The target is a TNase-like domain-containing protein from Streptomyces, possibly a single domain of it.

Target sequence: MRTYPARVERLVDADTLDLDIDVGFGIRVRQRVRLQGLNTPEKNTPQGKAANAWVTEWLAQRAPDLIVETHSREKYGRWLATLTATDGACLNDDLIDAGHAAPYDGTGPRPLPAPKE

Starting antibody Fv, numbered sequentially along each chain: VH: EVQLVESGGGLVQPGGSLRLSCAASGFTFSNYAMNWVRQAPGKGLEWVGEIKIIPSGYTTHYAESVKGRFTISRDDSKNSLYLQMNSLKTEDTAVYYCARKDTGDEWHPGDTYYFDPWGQGTTVTVSS VL: DIVMTQTPLSLSVTPGQPASISCKSSQSVVQGNGLTDLNWVLQKPGQSPQRLIYEVSKRASGVPDRFSGSGSGTDFTLKISRVEAEDVGVYYCMQEYDGATFGQGTKLEIK

Structure prediction before any mutation:
């Protein structure tokens, strides 16, 4: 597993981001990542828009510096990733805890988030 | 349908100020970096500057020709991009376009940038 | 700033004939991962600019396959295999490696 400093270039949807990643030696790469271990509602639904707004606020409170851990490539060629802030908060876990994502290992039907408590 | 519409152009004296607006619709505006590009009469395209998204801290980057005089801002709640132009010069006379910085959703996820769409432009004339 | 230099600045072509436009950057526009931030933009008469080619050679949606891009490092080329009347306009190369910079433009006309 590899971890790198990163910044967000674009929020594609709540679980998919375009990152600018510092890979050392003055080299930066741009990479689209998908958040590992979860699924969010489709971006054009009300629930997907709410998840997008929530992620936007989560990132804004912690901008601009993130840590990305890259895992493996998913079936569509995107890198699966875990995003953490410098304060230790994990976007992947916080999305699930906030009710905007459901745990998902990539097998079977894509789950929808449970209702918020 | 994705649309960008510029407004606020007009005639202004050298040394004056003007504020341009760009209204966005048909996409989640807060997810995209936005750009201003200008075109002087009979001339080519010139990039003016960029404002990034709130997860990046709304960072801005400007062409040297406008640095210190122009300020780009955005209001994501209003789906609007702005260009505040101060200390205007005759060489700032141009059509001003806003453009969305896109990376595509299907074809090349996260690895290429291009401007799409572009607005129709608004004309600024700085008379000497 | 990265300077983009286009040649020729004007091109007059008989319909059905090929056209070729050169673009040279003052420094490399290649990302550390090998991706090249070189685009081509078309501005048709009386219209706002529109994307044409991105990442050197990839055609934007709706762009006919008679348009092709090539090149590497600092030297890039846009080709039109068979020019049609609808292809008239000004073609710009553009880098997005560091900020953005356009070439001077190449005006394509039908003779």
């Amino acid at each position: 597993m590899r971890t790198y400093p990163a910044r967000v270039e674009r929020l594609v949807d709540a679980d998919t981001l375009d990152l600018d990643i510092d890979v050392g030696f003055g080299i930066r790469v741009r990479q689209r990542v998908r958040l590992q271990g979860l699924n969010t509602p489709e971006k054009n639904t009300p629930q997907g828009k709410a998840a997008n707004a929530w992620v936007t606020e989560w990132l804004a409170q912690r901008a601009p510096d993130l840590i990305v851990e890259t895992h493996s490539r998913e079936k569509y060629g995107r890198w699966l990733a875990t995003l953490t802030a410098t304060d230790g908060a994990c976007l992947n876990d916080d999305l699930i805890d906030a009710g905007h994502a459901a745990p998902y290992d990539g097998t079977g039907p894509r789950p929808l988030p449970a209702p918020k408590e | 349908e994705v649309q960008l519409v510029e407004s606020g152009g007009g005639l202004v004296q050298p040394g004056g100020s003007l504020r341009l607006s760009c209204a966005a619709s048909g996409f989640t505006f807060s997810n995209y970096a936005m750009n201003w590009v200008r075109q002087a009469p009979g001339k080519g395209l010139e990039w003016v500057g960029e404002i990034k998204i709130i997860p990046s801290g709304y960072t801005t980057h400007y062409a040297e020709s406008v640095k210190g005089r122009f300020t780009i801002s955005r209001d994501d709640s209003k789906n609007s991009l702005y260009l505040q132009m101060n200390s205007l010069k005759t060489e700032d006379t141009a059509v001003y376009y806003c453009a969305r910085k896109d990376t595509g959703d299907e074809w090349h996820p996260g690895d290429t940038y291009y401007f799409d769409p572009w607005g129709q432009g608004t004309t600024v004339t700085v008379s000497s | 700033d990265i300077v983009m230099t286009q040649t020729p600045l004007s091109l007059s072509v008989t319909p059905g004939q090929p056209a070729s436009i050169s673009c040279k950057s003052s420094q490399s526009v290649v990302q550390g991962n090998g991706l090249t931030d070189l685009n081509w933009v078309l501005q048709k008469p009386g219209q706002s600019p529109q994307r044409l080619i991105y990442e050197v050679s990839k055609r934007a949606s709706g762009v006919p396959d008679r348009f092709s891009g090539s090149g590497s490092g600092t030297d890039f080329t846009l080709k039109i295999s068979r020019v049609e009347a609808e292809d008239v306009g000004v073609y710009y190369c553009m880098q997005e490696y560091d900020g953005a910079t356009f070439g001077q433009g190449t005006k394509l006309e039908i003779k």

All structures and binding effects described here are computed predictions, not experimental measurements.

The first variant, heavy Ile53→Pro with light Asn33→Gly, is predicted to impair binding severely. Originally, Ile53 rests against target Arg10, while Asn33 contacts target Val29 and hydrogen-bonds to the Arg30 backbone. The variant cannot be placed reliably on the target, so the cause is unclear. The starting design remains the baseline.

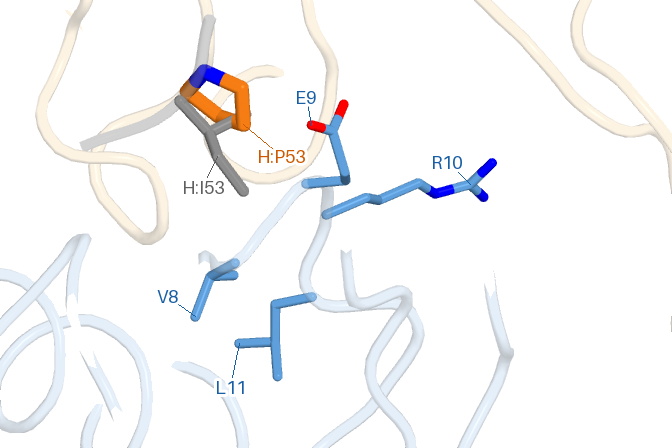
Heavy Ile53→Pro, with the old side chain gray, the new one orange, and target Val8, Glu9, Arg10 and Leu11 blue. The close-ups each come from a single predicted structure, whose polar contacts are dashed; the description keeps to bonds found in a majority of the models.

Heavy Gly110→His with heavy Asp111→Phe gives a large predicted gain. Asp111 only grazes target Arg30, whereas Phe111 lies against target Glu9, Asp18, Leu19, Arg30 and Gln31 and pairs its backbone with that of Arg30. Nearby loop backbone gains hydrogen bonds to target Gln31 and Arg32, although heavy Asn31 loses its contacts. Since His110 makes little contact, the ring probably does most of the work by covering this surface and seating CDR-H3. This variant becomes the baseline.

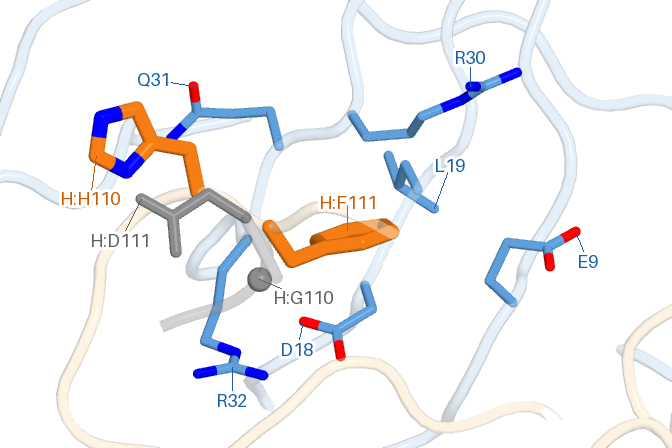
Heavy Asp111→Phe and Gly110→His beside target Glu9, Asp18, Leu19 and Arg30 to Arg32.

Heavy Trp107→Asp with heavy His110→Gly is predicted to improve binding. Trp107 skims target Arg32, Asp107 has no lasting contact, and position 110 stays marginal, so the contacts do not explain the gain. Both mutations are kept, and the return to glycine supports Phe111 as the source of the previous improvement.

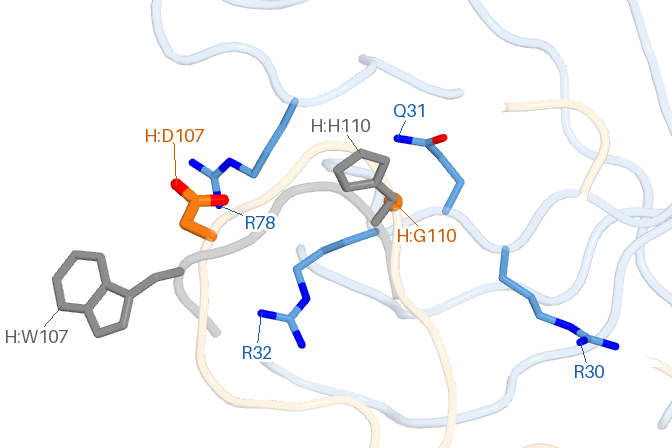
Heavy His110→Gly and Trp107→Asp with target Arg30, Gln31, Arg32 and Arg78.

Combining heavy Ile54→Leu, Ser56→Ala and His108→Ser brings a predicted gain. Leu54 reaches Thr56 as well as Ala60 on the target helix, where isoleucine meets only Ala60. Ala56 gives up serine's hydrogen bond to the target Val8 backbone, and Ser108 just brushes target Arg32. Better helix coverage may contribute, as may a salt bridge gained between heavy Asp105 and target Arg10, but no mutation is isolated. All three enter the baseline.

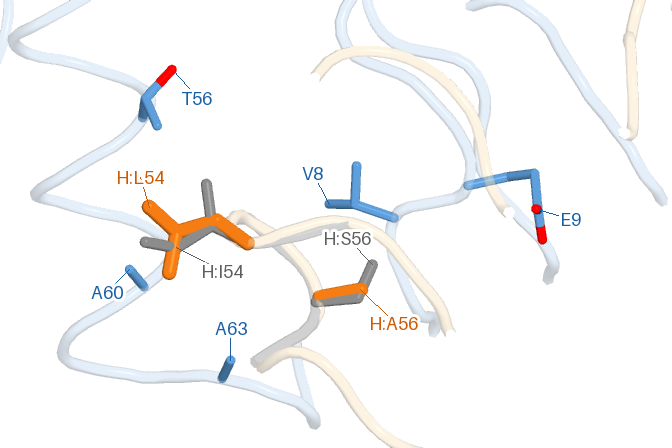
Heavy Ser56→Ala and Ile54→Leu near target Val8, Thr56, Ala60 and Ala63.

Heavy Leu54→Ile, heavy Lys101→Leu and light Tyr97→Leu together produce a large predicted loss. Ile54 no longer reaches target Thr56, and Leu101 cannot replace lysine's salt bridge to target Glu9. Leu97 loses tyrosine's packing against target Arg28 and its hydrogen bonds to the Gly26 and Arg28 backbone. Any of these could matter, and none of the mutations is kept.

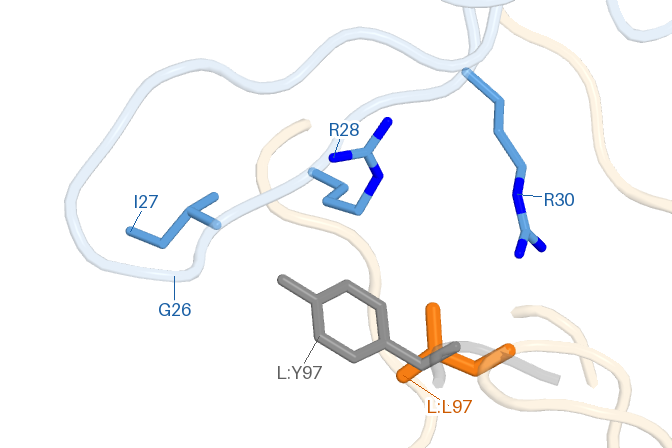
Light Tyr97→Leu beside target Gly26, Ile27, Arg28 and Arg30.

With heavy Asp102→Asn and Asp107→Tyr, predicted binding is essentially unchanged. Asp102 has only a glancing contact with target Arg10, Asn102 has no steady partner, and neither residue at 107 engages the target. Both positions seem peripheral, and the baseline stands.

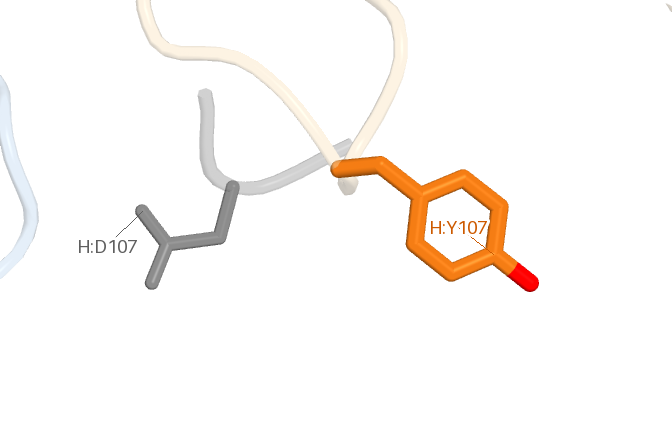
Heavy Asp107→Tyr, with the old binder overlaid on the new pose and no target residue close enough to draw.

Heavy Ala56→Lys with light Asp37→Thr is predicted to impair binding. Lys56 forms a salt bridge to target Glu9, but heavy Lys52 loses its own. Meanwhile, neutral Thr37 cannot keep aspartate's bridge to target Arg30. The variant appears to exchange partners at one charged site while weakening another, and it is set aside.

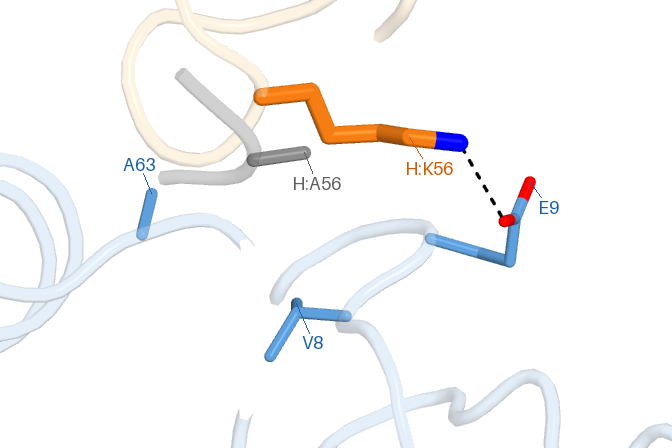
Heavy Ala56→Lys with target Val8, Glu9 and Ala63.

Light Tyr97→Leu with light Ala100→Ser leaves predicted binding about level. Leu97 again lacks tyrosine's side-chain hydrogen bonds but here stays against target Arg28, while position 100 remains disengaged. Those bonds therefore look dispensable, which shifts suspicion for the earlier large loss toward heavy Lys101→Leu, possibly together with Leu54→Ile. The baseline is retained.

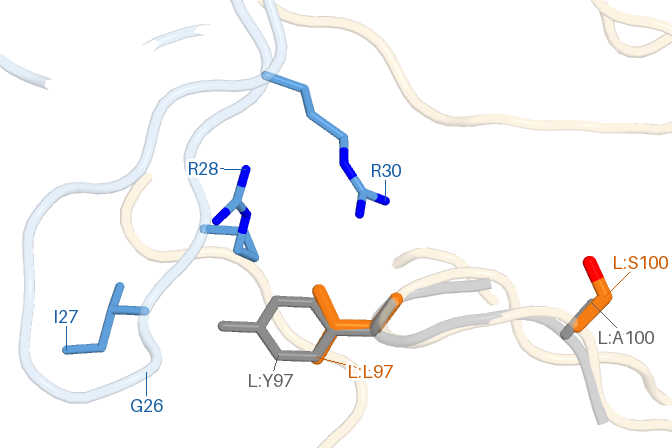
Light Tyr97→Leu and Ala100→Ser with target Gly26, Ile27, Arg28 and Arg30.

Heavy Thr103→Asp and Phe111→Tyr result in a predicted loss. Thr103 hydrogen-bonds to target Arg10 and Asp18; aspartate forms salt bridges to Arg10 and Arg32 but brings its negative charge close to Asp18. Tyr111 keeps much of the ring packing, though it hydrogen-bonds to the target Leu19 backbone instead of packing there. Charge repulsion or the cost of burying a hydroxyl may outweigh the new bonds. Neither mutation is adopted.

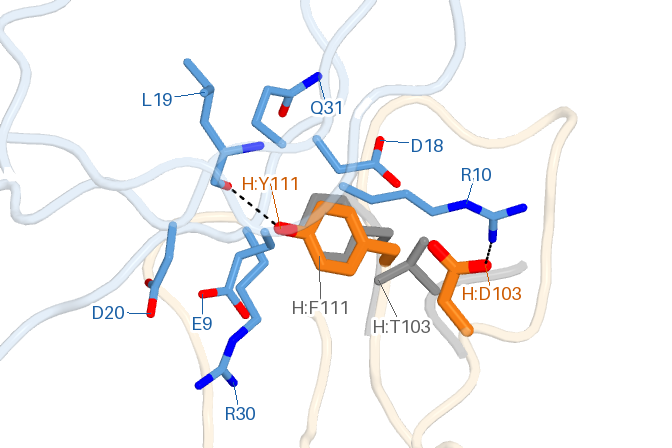
Heavy Phe111→Tyr and Thr103→Asp among target Arg10, Asp18, Leu19, Arg30 and Gln31.

The variant carrying heavy Asn31→Asp, Leu54→Val and Tyr113→Leu is predicted to impair binding. Position 31 leaves target Arg10 and Leu11 for a salt bridge with Lys43. The shorter Val54 loses target Ala60, and Leu113 preserves packing against target Glu9 and Arg30 without tyrosine's hydrogen bond to Glu9. These small deficits may add up, and the baseline stays.

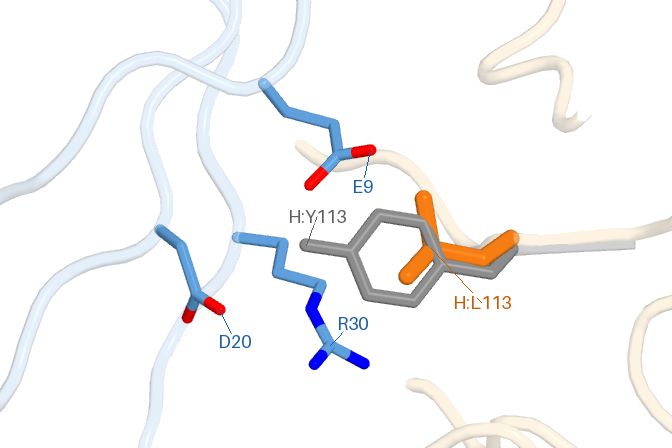
Heavy Tyr113→Leu near target Glu9, Asp20 and Arg30.

Heavy Ala33→Thr with heavy Ser108→Glu makes no appreciable difference to predicted binding. Thr33 hydrogen-bonds to target Glu9, which alanine scarcely reaches, and Glu108 loses serine's faint contact with target Arg32. The new bond may only repay the cost of displacing water. Neither mutation is carried forward.

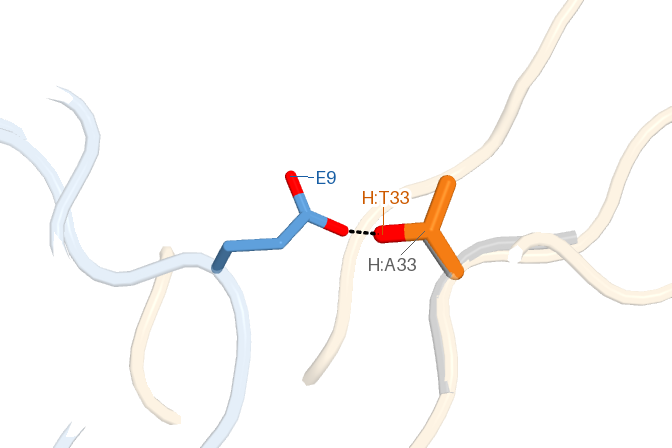
Heavy Ala33→Thr beside target Glu9.

For heavy Glu106→Gln with heavy Pro109→Gln, the prediction is about the same as for the baseline, which is kept. The original residues make backbone hydrogen bonds to target Arg32 and, for Pro109, Gln31, whereas the glutamines make only light contact. This stretch of CDR-H3 seems tolerant, perhaps because Phe111 still anchors the loop.

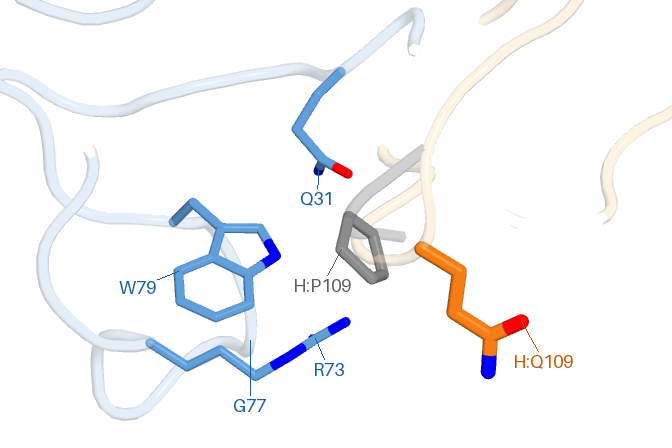
Heavy Pro109→Gln with target Gln31, Arg73, Gly77 and Trp79.

Heavy Asn31→Trp, heavy Phe111→Trp and light Gln31→Glu are predicted to impair binding sharply. Heavy Trp31 moves off target Arg10 and spreads over Leu11, Val12, Asp13 and Asn52. Trp111 loses target Leu19 and the backbone pairing with Arg30, while light Glu31 trades a hydrogen bond to that same backbone for a salt bridge. The larger rings may disturb the fit despite their added contacts. The variant is dropped.

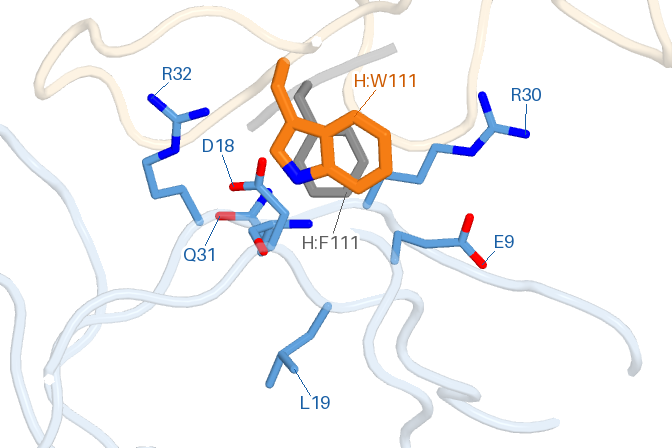
Heavy Phe111→Trp among target Glu9, Asp18, Leu19 and Arg30 to Arg32.

Pairing heavy Asn31→Tyr with heavy Pro55→Phe causes a large predicted loss. Tyr31 sits loosely, without asparagine's hydrogen bond to the target Leu11 backbone. Phe55 adds target Val8 and Leu11 to proline's contacts with Thr56 and Leu59, yet heavy Ile53 comes off target Arg10 and heavy Thr59 off target Pro64. The extra bulk plausibly displaces CDR-H2. The baseline is unchanged.

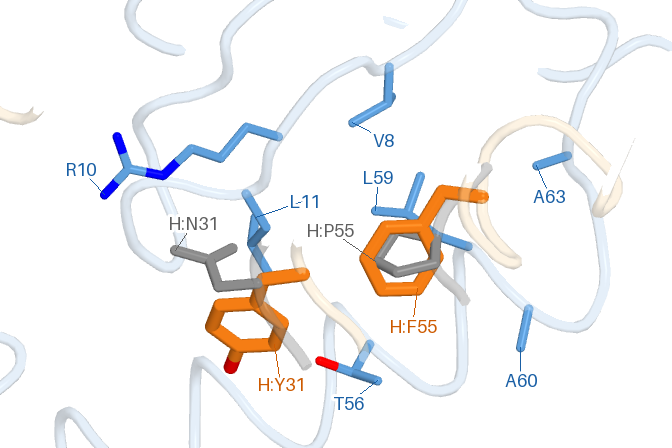
Heavy Pro55→Phe and Asn31→Tyr near target Val8, Arg10, Leu11, Thr56 and Leu59.

Heavy Tyr32→Asp, Pro55→Gly and Asp105→Gln yield a predicted loss. Asp32 replaces ring packing against target Arg10 with a salt bridge, while Gln105 gives up a bridge to the same arginine. Gly55 lacks proline's close fit against the target helix and may loosen the loop. The rearranged charges apparently do not make up for the lost packing, and the baseline holds.

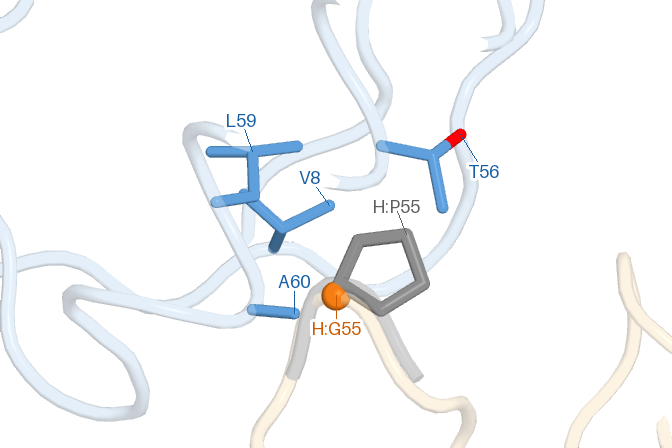
Heavy Pro55→Gly beside target Val8, Thr56, Leu59 and Ala60.

Heavy Ala56→Val with light Gln31→Trp is predicted to impair binding greatly. Val56 sits more firmly against target Val8, and Trp31 covers target Arg28 and Arg30 but forfeits glutamine's hydrogen bond to the Arg30 backbone. Heavy Asn31 and Tyr32 also lose contact with target Arg10, suggesting a wider shift in the pose. Neither mutation is kept.

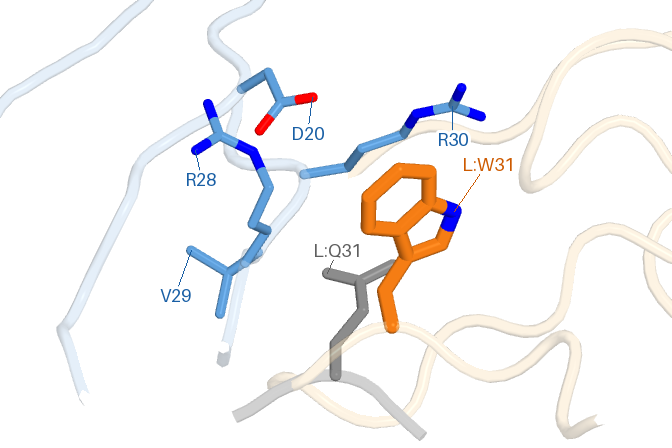
Light Gln31→Trp with target Asp20, Arg28, Val29 and Arg30.

The best design overall is the fourth variant, a large predicted gain over the start. It carries heavy Ile54→Leu, Ser56→Ala, Trp107→Asp, His108→Ser and Asp111→Phe, with the light chain unchanged.

Final sequence: VH: EVQLVESGGGLVQPGGSLRLSCAASGFTFSNYAMNWVRQAPGKGLEWVGEIKILPAGYTTHYAESVKGRFTISRDDSKNSLYLQMNSLKTEDTAVYYCARKDTGDEDSPGFTYYFDPWGQGTTVTVSS VL: DIVMTQTPLSLSVTPGQPASISCKSSQSVVQGNGLTDLNWVLQKPGQSPQRLIYEVSKRASGVPDRFSGSGSGTDFTLKISRVEAEDVGVYYCMQEYDGATFGQGTKLEIK

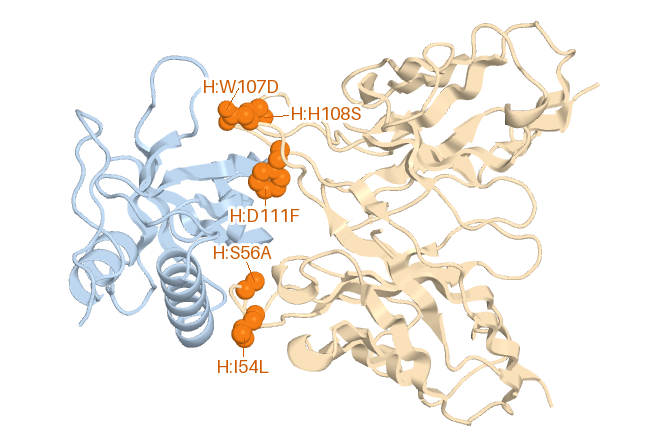
The whole final complex, with the target pale blue, the binder pale orange and side chains that differ from the start as orange spheres.

The predictions favor a binder that covers the target's strands with a well-fitted ring and matches the charges around it. Phenylalanine at heavy 111 appears central, lying across target Asp18, Leu19, Arg30 and Gln31 while pairing with the Arg30 backbone. The target helix suits moderate nonpolar side chains, with leucine at heavy 54, proline at 55 and a small residue nearby at 56.

Among polar contacts, the favored arrangement offers target Glu9 the positive charges of heavy Lys52 and Lys101 and the hydroxyl of heavy Tyr113. Target Arg30 takes an acid at light 37 and a hydrogen-bonding glutamine at light 31. Heavy Asn31, Tyr32 and Ile53 surround target Arg10, and neutral heavy Thr103 links it to target Asp18. Heavy 102 and 106 to 109, along with light 97 and 100, appear more forgiving.

The predictions disfavor variants with bulky rings at position 31 of either chain or at heavy 55, a larger ring at heavy 111, an acid beside target Asp18, or heavy Pro53 combined with light Gly33. Because every variant combines mutations, these preferences remain inferences, but extra contacts repeatedly fail to improve predicted binding when they come at the expense of the existing fit.